Biochemist: A tryptophan flanked by arginines marks this site on the UPF0102 protein GAU_1918, from Gemmatimonadota. The target sequence, which may be one domain of the protein, is: MTRARQELGLLGERIAARWLIREGWQLVAHRFRHGHRDIDLIMQREQEVAFVEVKARRGEAFGSPVEAVHARKRRELVRSAKVWVDRHGTEGLEYRFDVLGILIDGQNVRVRHIEGAFQLS

The starting design is an 81-residue minibinder: MRRDDDDEEFSIPAEVVIFFFEFVKDDEELDKALDKLFEAARRVSQKKIDRAFEKIARSEKNPEELIEKLIEALERLARRR

Computed backbone of the complex, before any changes:
């Protein structure tokens, strides 16, 4: 069993982080843990901080990778993000939640970025 | 808001990505290898990157040597216009 098949989520998170860095973001944290829910990536660009959920899959089309984060997961992510803001936030920062879909087919890795999928409050 | 046009601008060779993930075990070195791949993908077609990988993989079977040669090739490709 190959590492890529066993750790598709980690592969996707690595790809997403490097892709976002190429877009001008800085990686602040990977898998920020609070309680039972990790935030996959925390990225910063100037005064913007994005809490990023990464959805990776293998296949031929995006299909479901960028489906909306359901309400329970959103509440858990918001709770974890508020802990991060309390510990590390500074005046003037603006916060948002993004979703980043990573599709790995037989030939290509494709990226779909949904900015501001939901808000901190 | 969703940005649909990002798909075409950010397509990169899956085989090279998977190879790096399988054989580059150190996280920092993996990140560096992916950065080199992304930079090369901005400058040259996926086809050129795939050809470079295939050529090196035919002649070099040691994964550590293959990684080194592939990174050197990606760096060279990234300097082209």
């Amino acid at each position: 069993m190959t590492r890529a098949r066993q750790e598709l989520g980690l592969l996707g998170e690595r790809i997403a982080a490097r892709w976002l860095i190429r877009e001008g973001w800085q990686l602040v944290a990977h898998r920020f843990r609070h309680g039972h829910r990790d935030i996959d990536l925390i990225m910063q660009r100037e005064q913007e901080v994005a809490f990023v959920e990464v959805k990776a899959r293998r296949g031929e089309a995006f299909g479901s990778p960028v489906e909306a984060v359901h309400a329970r997961k959103r509440r858990e992510l918001v709770r974890s993000a508020k802990v991060w803001v309390d510990r590390h936030g500074t005046e003037g920062l603006e916060y948002r939640f993004d979703v980043l879909g990573i599709l790995i087919d037989g030939q290509n890795v494709r990226v779909r970025h949904i900015e501001g999928a939901f808000q901190l409050s | 808001m969703r940005r649909d046009d990002d798909d075409e601008e950010f397509s990169i060779p899956a085989e090279v990505v998977i190879f790096f993930f399988e054989f580059v075990k150190d996280d920092e070195e993996l990140d560096k290898a992916l950065d080199k791949l992304f930079e090369a993908a901005r400058r040259v077609s996926q086809k050129k990157i795939d050809r470079a990988f295939e050529k090196i993989a035919r002649s070099e079977k040691n994964p550590e040597e293959l990684i080194e040669k592939l990174i050197e090739a990606l760096e060279r490709l990234a300097r082209r216009r």

Structural biologist: All the structures and binding outcomes here are computed predictions, with nothing measured experimentally.

Biochemist: What does F10L/E22Q do to the binder?

Structural biologist: It ranks far worse than the start. Binder Phe10, on the strand, originally rests against target Trp19 and Val111, while Glu22 in the binder's first helix hydrogen-bonds to the backbone of target Arg3 and Ala4. The mutant has no reliable placement, and neither replacement can be blamed alone.

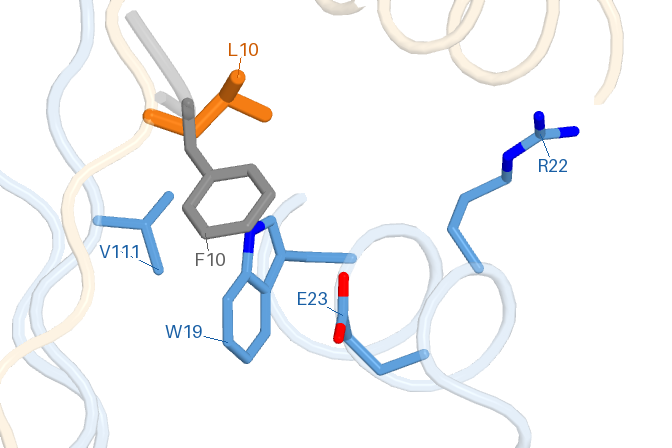
F10L, with the old side chain gray, the new one orange, and target Trp19, Arg22, Glu23 and Val111 blue. Only one of the repeated predictions is pictured each time, with dashes for its possible hydrogen bonds; the discussion ignores those that don't recur across predictions.

Biochemist: How about A14R?

Structural biologist: The modelled interaction gets much weaker. Ala14, in the binder's first helix, nestles against target Gln107 and Asn108, with a backbone hydrogen bond to Gln107. The mutant's position is uncertain; arginine probably needs more room than this close approach allows.

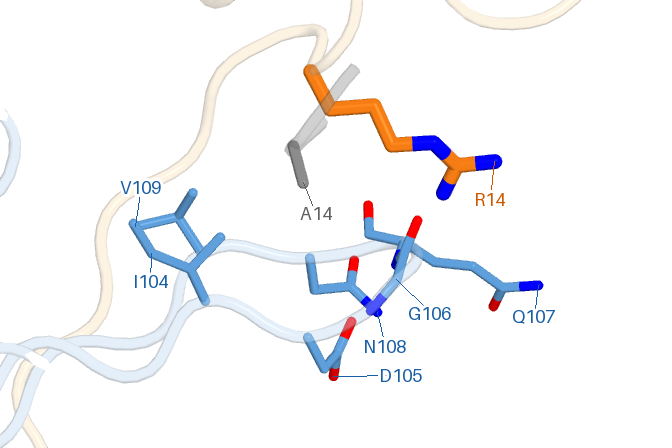
A14R laid onto the earlier pose, with target Ile104 through Val109.

Biochemist: And V17Y, a turn along that helix?

Structural biologist: It is computed to be strongly unfavorable. Binder Val17 fits against target Ile15 and Val109, bridging a helix and a strand. Tyrosine gives no dependable complex, perhaps because its ring overfills that hydrophobic space.

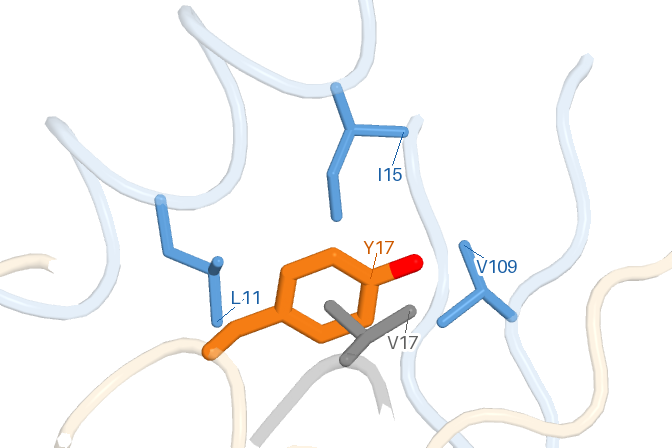
V17Y with target Leu11, Ile15 and Val109.

Biochemist: What happens with F21L?

Structural biologist: This mutant is predicted to bind far more weakly. Phe21, also in the binder's first helix, touches target Arg3, Ala4, Glu7, Leu10 and Leu11. Leucine leaves the docking unresolved, suggesting that a smaller hydrophobic side chain cannot stand in for the broad ring.

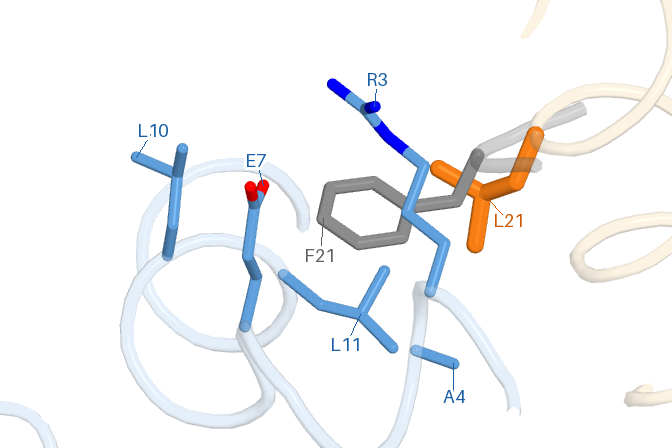
F21L with target Arg3, Ala4, Glu7, Leu10 and Leu11.

Biochemist: And I12L/F21H?

Structural biologist: It ranks much worse, with no trustworthy pose. Binder Ile12 normally lies against target Val109, their backbones hydrogen-bonded. Histidine may be too polar for the target leucines that Phe21 covers, but this pair cannot separate the two effects.

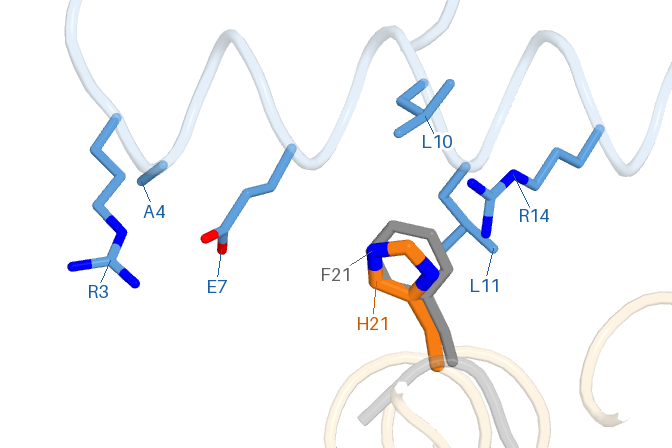
F21H with target Arg3, Glu7, Leu10, Leu11 and Arg14.

Biochemist: What about M1L, at the binder's tip?

Structural biologist: The replacement is computed to be very unfavorable. Met1 only grazes target Glu115, and leucine makes no lasting contact. Elsewhere, binder Asp7 loses its salt bridge to target Arg112, and binder Phe21 and Arg42 lose packing against target Glu7 and Arg22, respectively. The local contacts don't explain so large an effect.

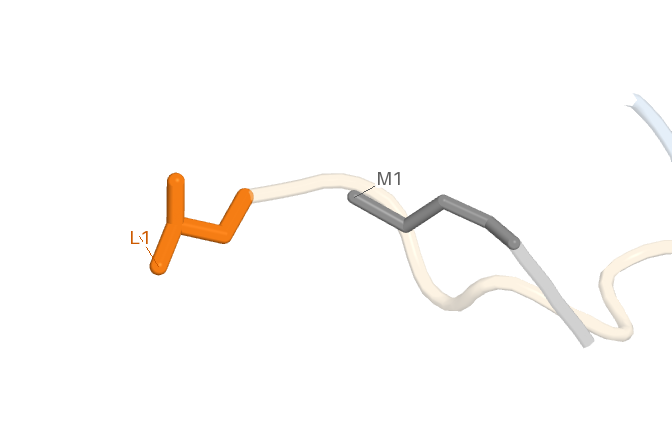
M1L with the old binder laid onto the new pose and no target residue near enough to draw.

Biochemist: What does I12L do alone?

Structural biologist: The modelled interaction becomes far weaker, and the binder cannot be placed reliably. Isoleucine branches near the backbone and suits strands, so it may support the pairing with target Val109 better than leucine. This replacement could suffice to explain I12L/F21H.

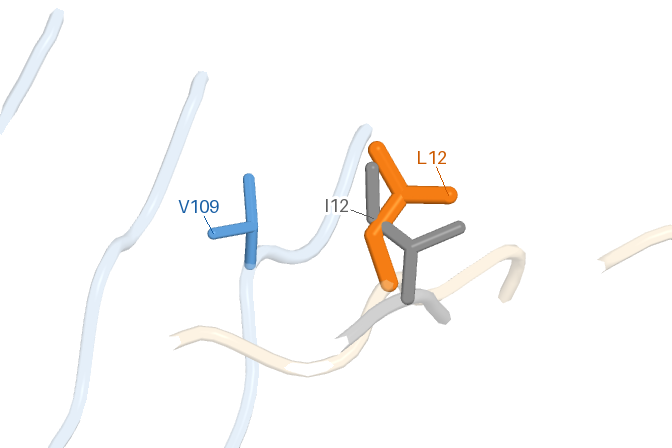
I12L with target Val109.

Biochemist: How does D35N/F38I fare, in the second helix?

Structural biologist: It ranks far worse, so the start remains the best design so far. Binder Asp35 forms a salt bridge with target Arg18, and binder Phe38 lies across target Arg18, Trp19 and Arg22. Removing both charge and ring leaves no convincing complex, and either loss could matter.

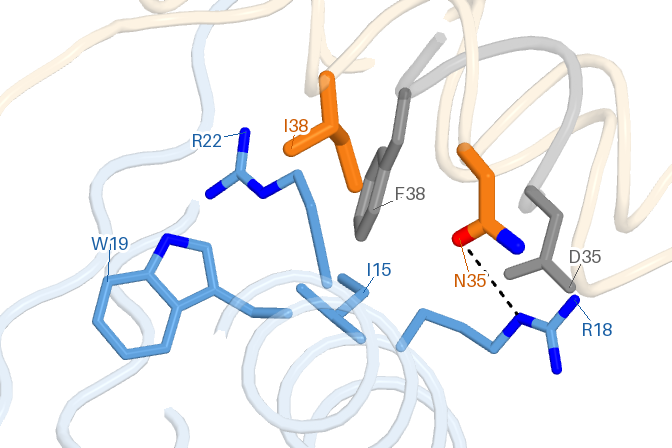
D35N/F38I with target Ile15, Arg18, Trp19 and Arg22.

Biochemist: And R42Y, further along?

Structural biologist: This mutant is predicted to bind more tightly and becomes the best design so far. Binder Arg42 presses against target Arg22, putting positive charges together. Tyrosine keeps that packing and adds a hydrogen bond to target Glu23, plausibly trading repulsion for a useful polar contact.

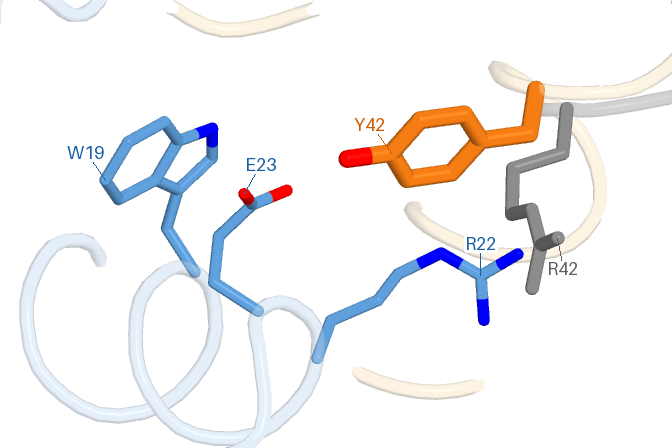
R42Y with target Trp19, Arg22 and Glu23.

Biochemist: With Tyr42 carried forward, what does S11T/F38I do?

Structural biologist: It is computed to be highly unfavorable, and its docking is uncertain. Ser11, on the binder's strand, hydrogen-bonds to target Asn108 in the starting design. Both mutants containing F38I fare badly, which suggests the ring matters beside target Trp19, although neither isolates it.

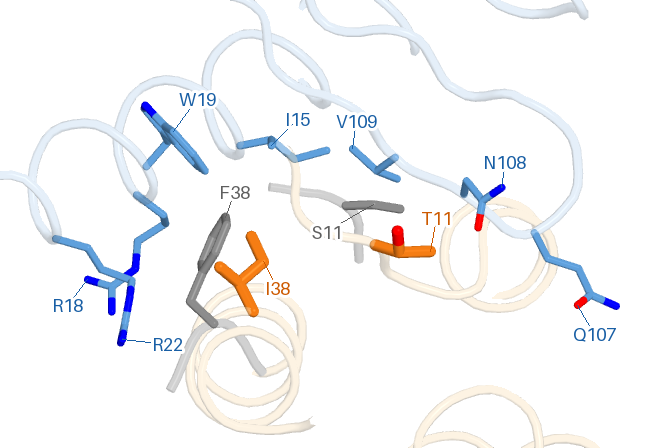
S11T/F38I with target Arg18, Trp19, Arg22 and Asn108.

Biochemist: What about I12L in this background?

Structural biologist: Again it ranks far worse, without a dependable pose. Tyr42 apparently cannot make up for changing the shape of the side chain against target Val109.

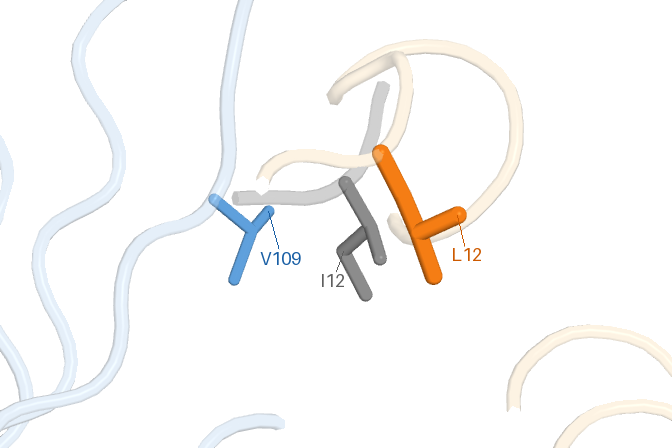
I12L beside target Val109.

Biochemist: And R2K/D27P?

Structural biologist: Predicted binding is much weaker. Neither arginine nor lysine at binder position 2 holds a steady contact here. Asp27, in the binder's second helix, has a salt bridge to target Arg14, which proline merely brushes. Binder Phe38 gains contact with target Ile15, but binder Ile18 leaves target Ala4 and Tyr42 loses its bond to target Glu23. I suspect proline, which removes a charge and can distort helices, but it isn't tested alone.

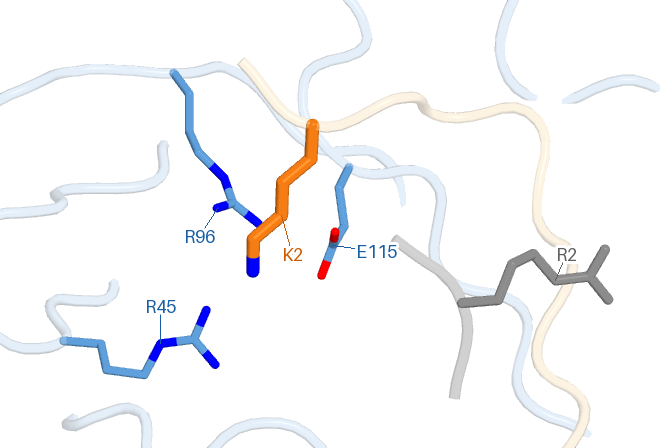
R2K with the old binder laid onto the new pose, showing target Arg45, Arg96 and Glu115.

Biochemist: How does Y42H compare?

Structural biologist: It ranks far below the best design so far. Histidine still lies against target Arg22 and hydrogen-bonds to it, but the bond to target Glu23 is gone. Since histidine is usually neutral too, tyrosine's advantage probably involves its size and reach as well as charge relief.

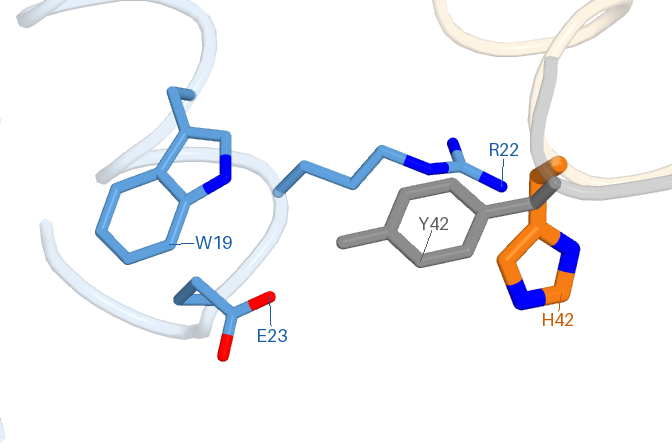
Y42H with target Trp19, Arg22 and Glu23.

Biochemist: What comes of E9W/F21S?

Structural biologist: The modelled interaction gets weaker. Glu9, on the binder's strand, has a salt bridge to target Arg112; tryptophan instead spreads over target Pro65, Leu103 and Arg110 through Arg112. Binder Ser21 gives up the phenylalanine's contacts and only skims target Arg5 and Leu11. The binder shifts, gaining packing through its second helix while its first loses contacts with target Arg3, Ala4 and Ile15. Tryptophan may partly offset the missing ring.

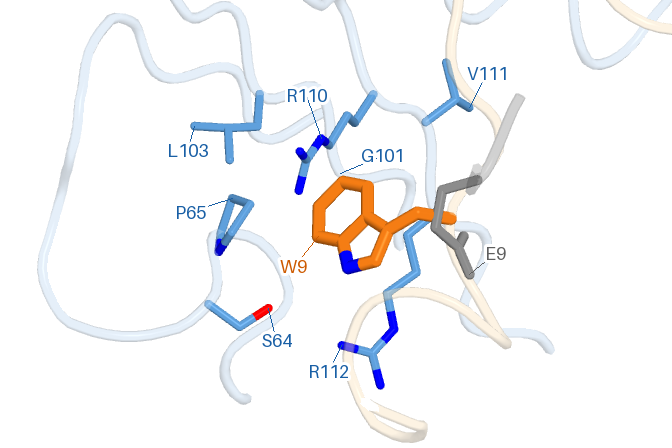
E9W with target Pro65, Leu103, Arg110, Val111 and Arg112.

Biochemist: And A14R with Tyr42 present?

Structural biologist: It is again computed to be strongly unfavorable. No clear arrangement replaces alanine's snug fit against target Gln107 and Asn108, consistent with crowding.

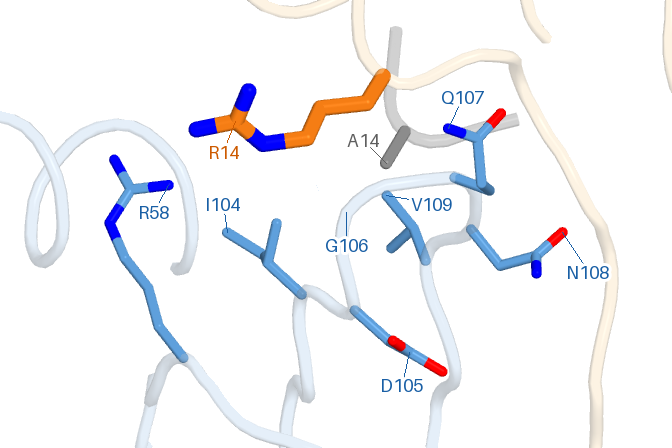
A14R with target Arg58 and Ile104 through Val109.

Biochemist: What about A14Y/V17W?

Structural biologist: That mutant is predicted to bind far more weakly and has no credible placement. Large rings replace small side chains facing target Gln107, Asn108, Ile15 and Val109. Crowding would fit the earlier single replacements at both positions.

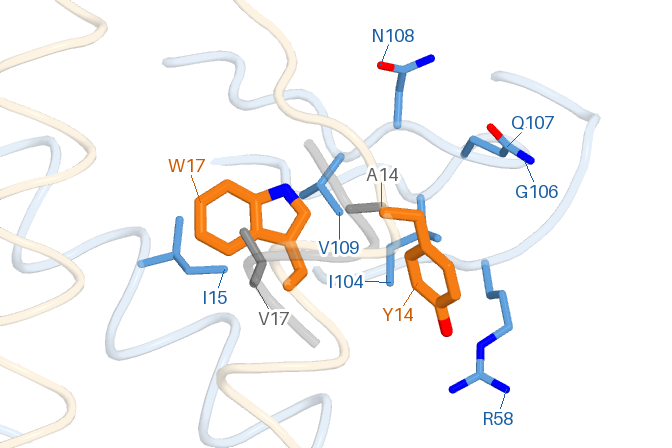
A14Y/V17W with target Ile15, Gln107, Asn108 and Val109.

Biochemist: How does D31E/E39D do?

Structural biologist: It ranks much worse, with the pose unresolved. In the binder's second helix, Asp31 forms salt bridges with target Arg14 and Arg18, whereas Glu39 hardly reaches target Arg22. Both replacements preserve charge, so length may matter, more plausibly at position 31, though the pair cannot establish that.

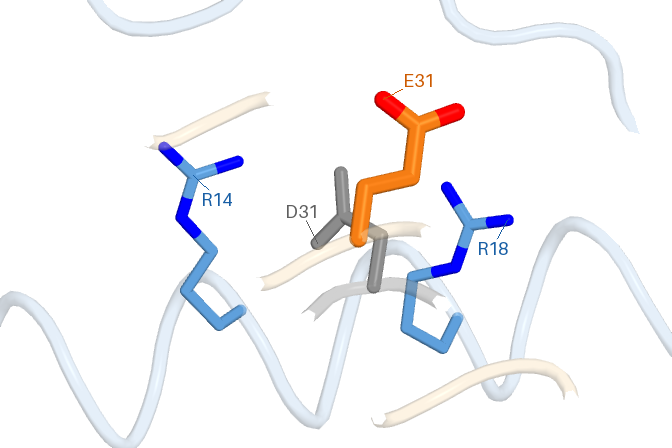
D31E laid onto the earlier pose, with target Arg14 and Arg18.

Biochemist: And E9Q/Q46H?

Structural biologist: The modelled interaction gets stronger, and both replacements are kept. Binder Gln9 loses the salt bridge to target Arg112 but still touches it, adds packing against target Trp19 and His113, and hydrogen-bonds to the backbone of target Val111 and His113. Binder Phe10 regains packing against target Val111. In the third helix, binder His46 keeps a hydrogen bond to target Asn108 but loses the one to target Gln107. Better strand pairing may explain the gain, though neither replacement is isolated.

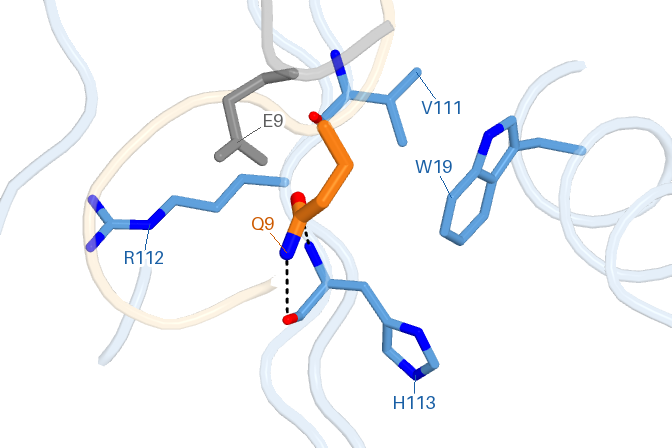
E9Q with target Trp19, Val111, Arg112 and His113.

Biochemist: Which design is best overall?

Structural biologist: The one carrying E9Q/R42Y/Q46H, which ranks far better than the start and has a confidently predicted interface: MRRDDDDEQFSIPAEVVIFFFEFVKDDEELDKALDKLFEAAYRVSHKKIDRAFEKIARSEKNPEELIEKLIEALERLARRR

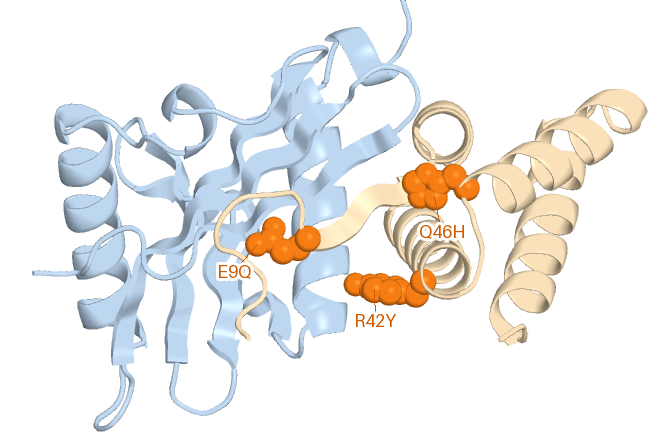
The final complex, with the target pale blue, the binder pale orange and the side chains of E9Q/R42Y/Q46H as orange spheres.

Biochemist: So what does this target want from a binder?

Structural biologist: The predictions favor a binder strand paired with target Val109 and Val111, carrying Gln9, Phe10 and the beta-branched Ile12. In the first helix, they favor small Ala14, compact hydrophobic Val17 and a broad Phe21 ring over target Leu10 and Leu11.

In the second helix, they favor acidic Asp27, Asp31 and Asp35 facing target Arg14 and Arg18, then aromatic Phe38 and Tyr42 beside target Trp19 and Arg22. In the final model, that tyrosine hydrogen-bonds to target Trp19 instead of Glu23, so its partner can vary. Single replacements support the choices at binder positions 12, 14, 17, 21 and 42; the others rest on contacts and paired changes.

The predictions argue against bulk at binder positions 14 and 17, leucine at 12 or 21 (and, for unclear reasons, at 1), and arginine or histidine in place of Tyr42. Even replacements that preserve charge or hydrophobicity can rank far worse, so side-chain shape appears to matter closely.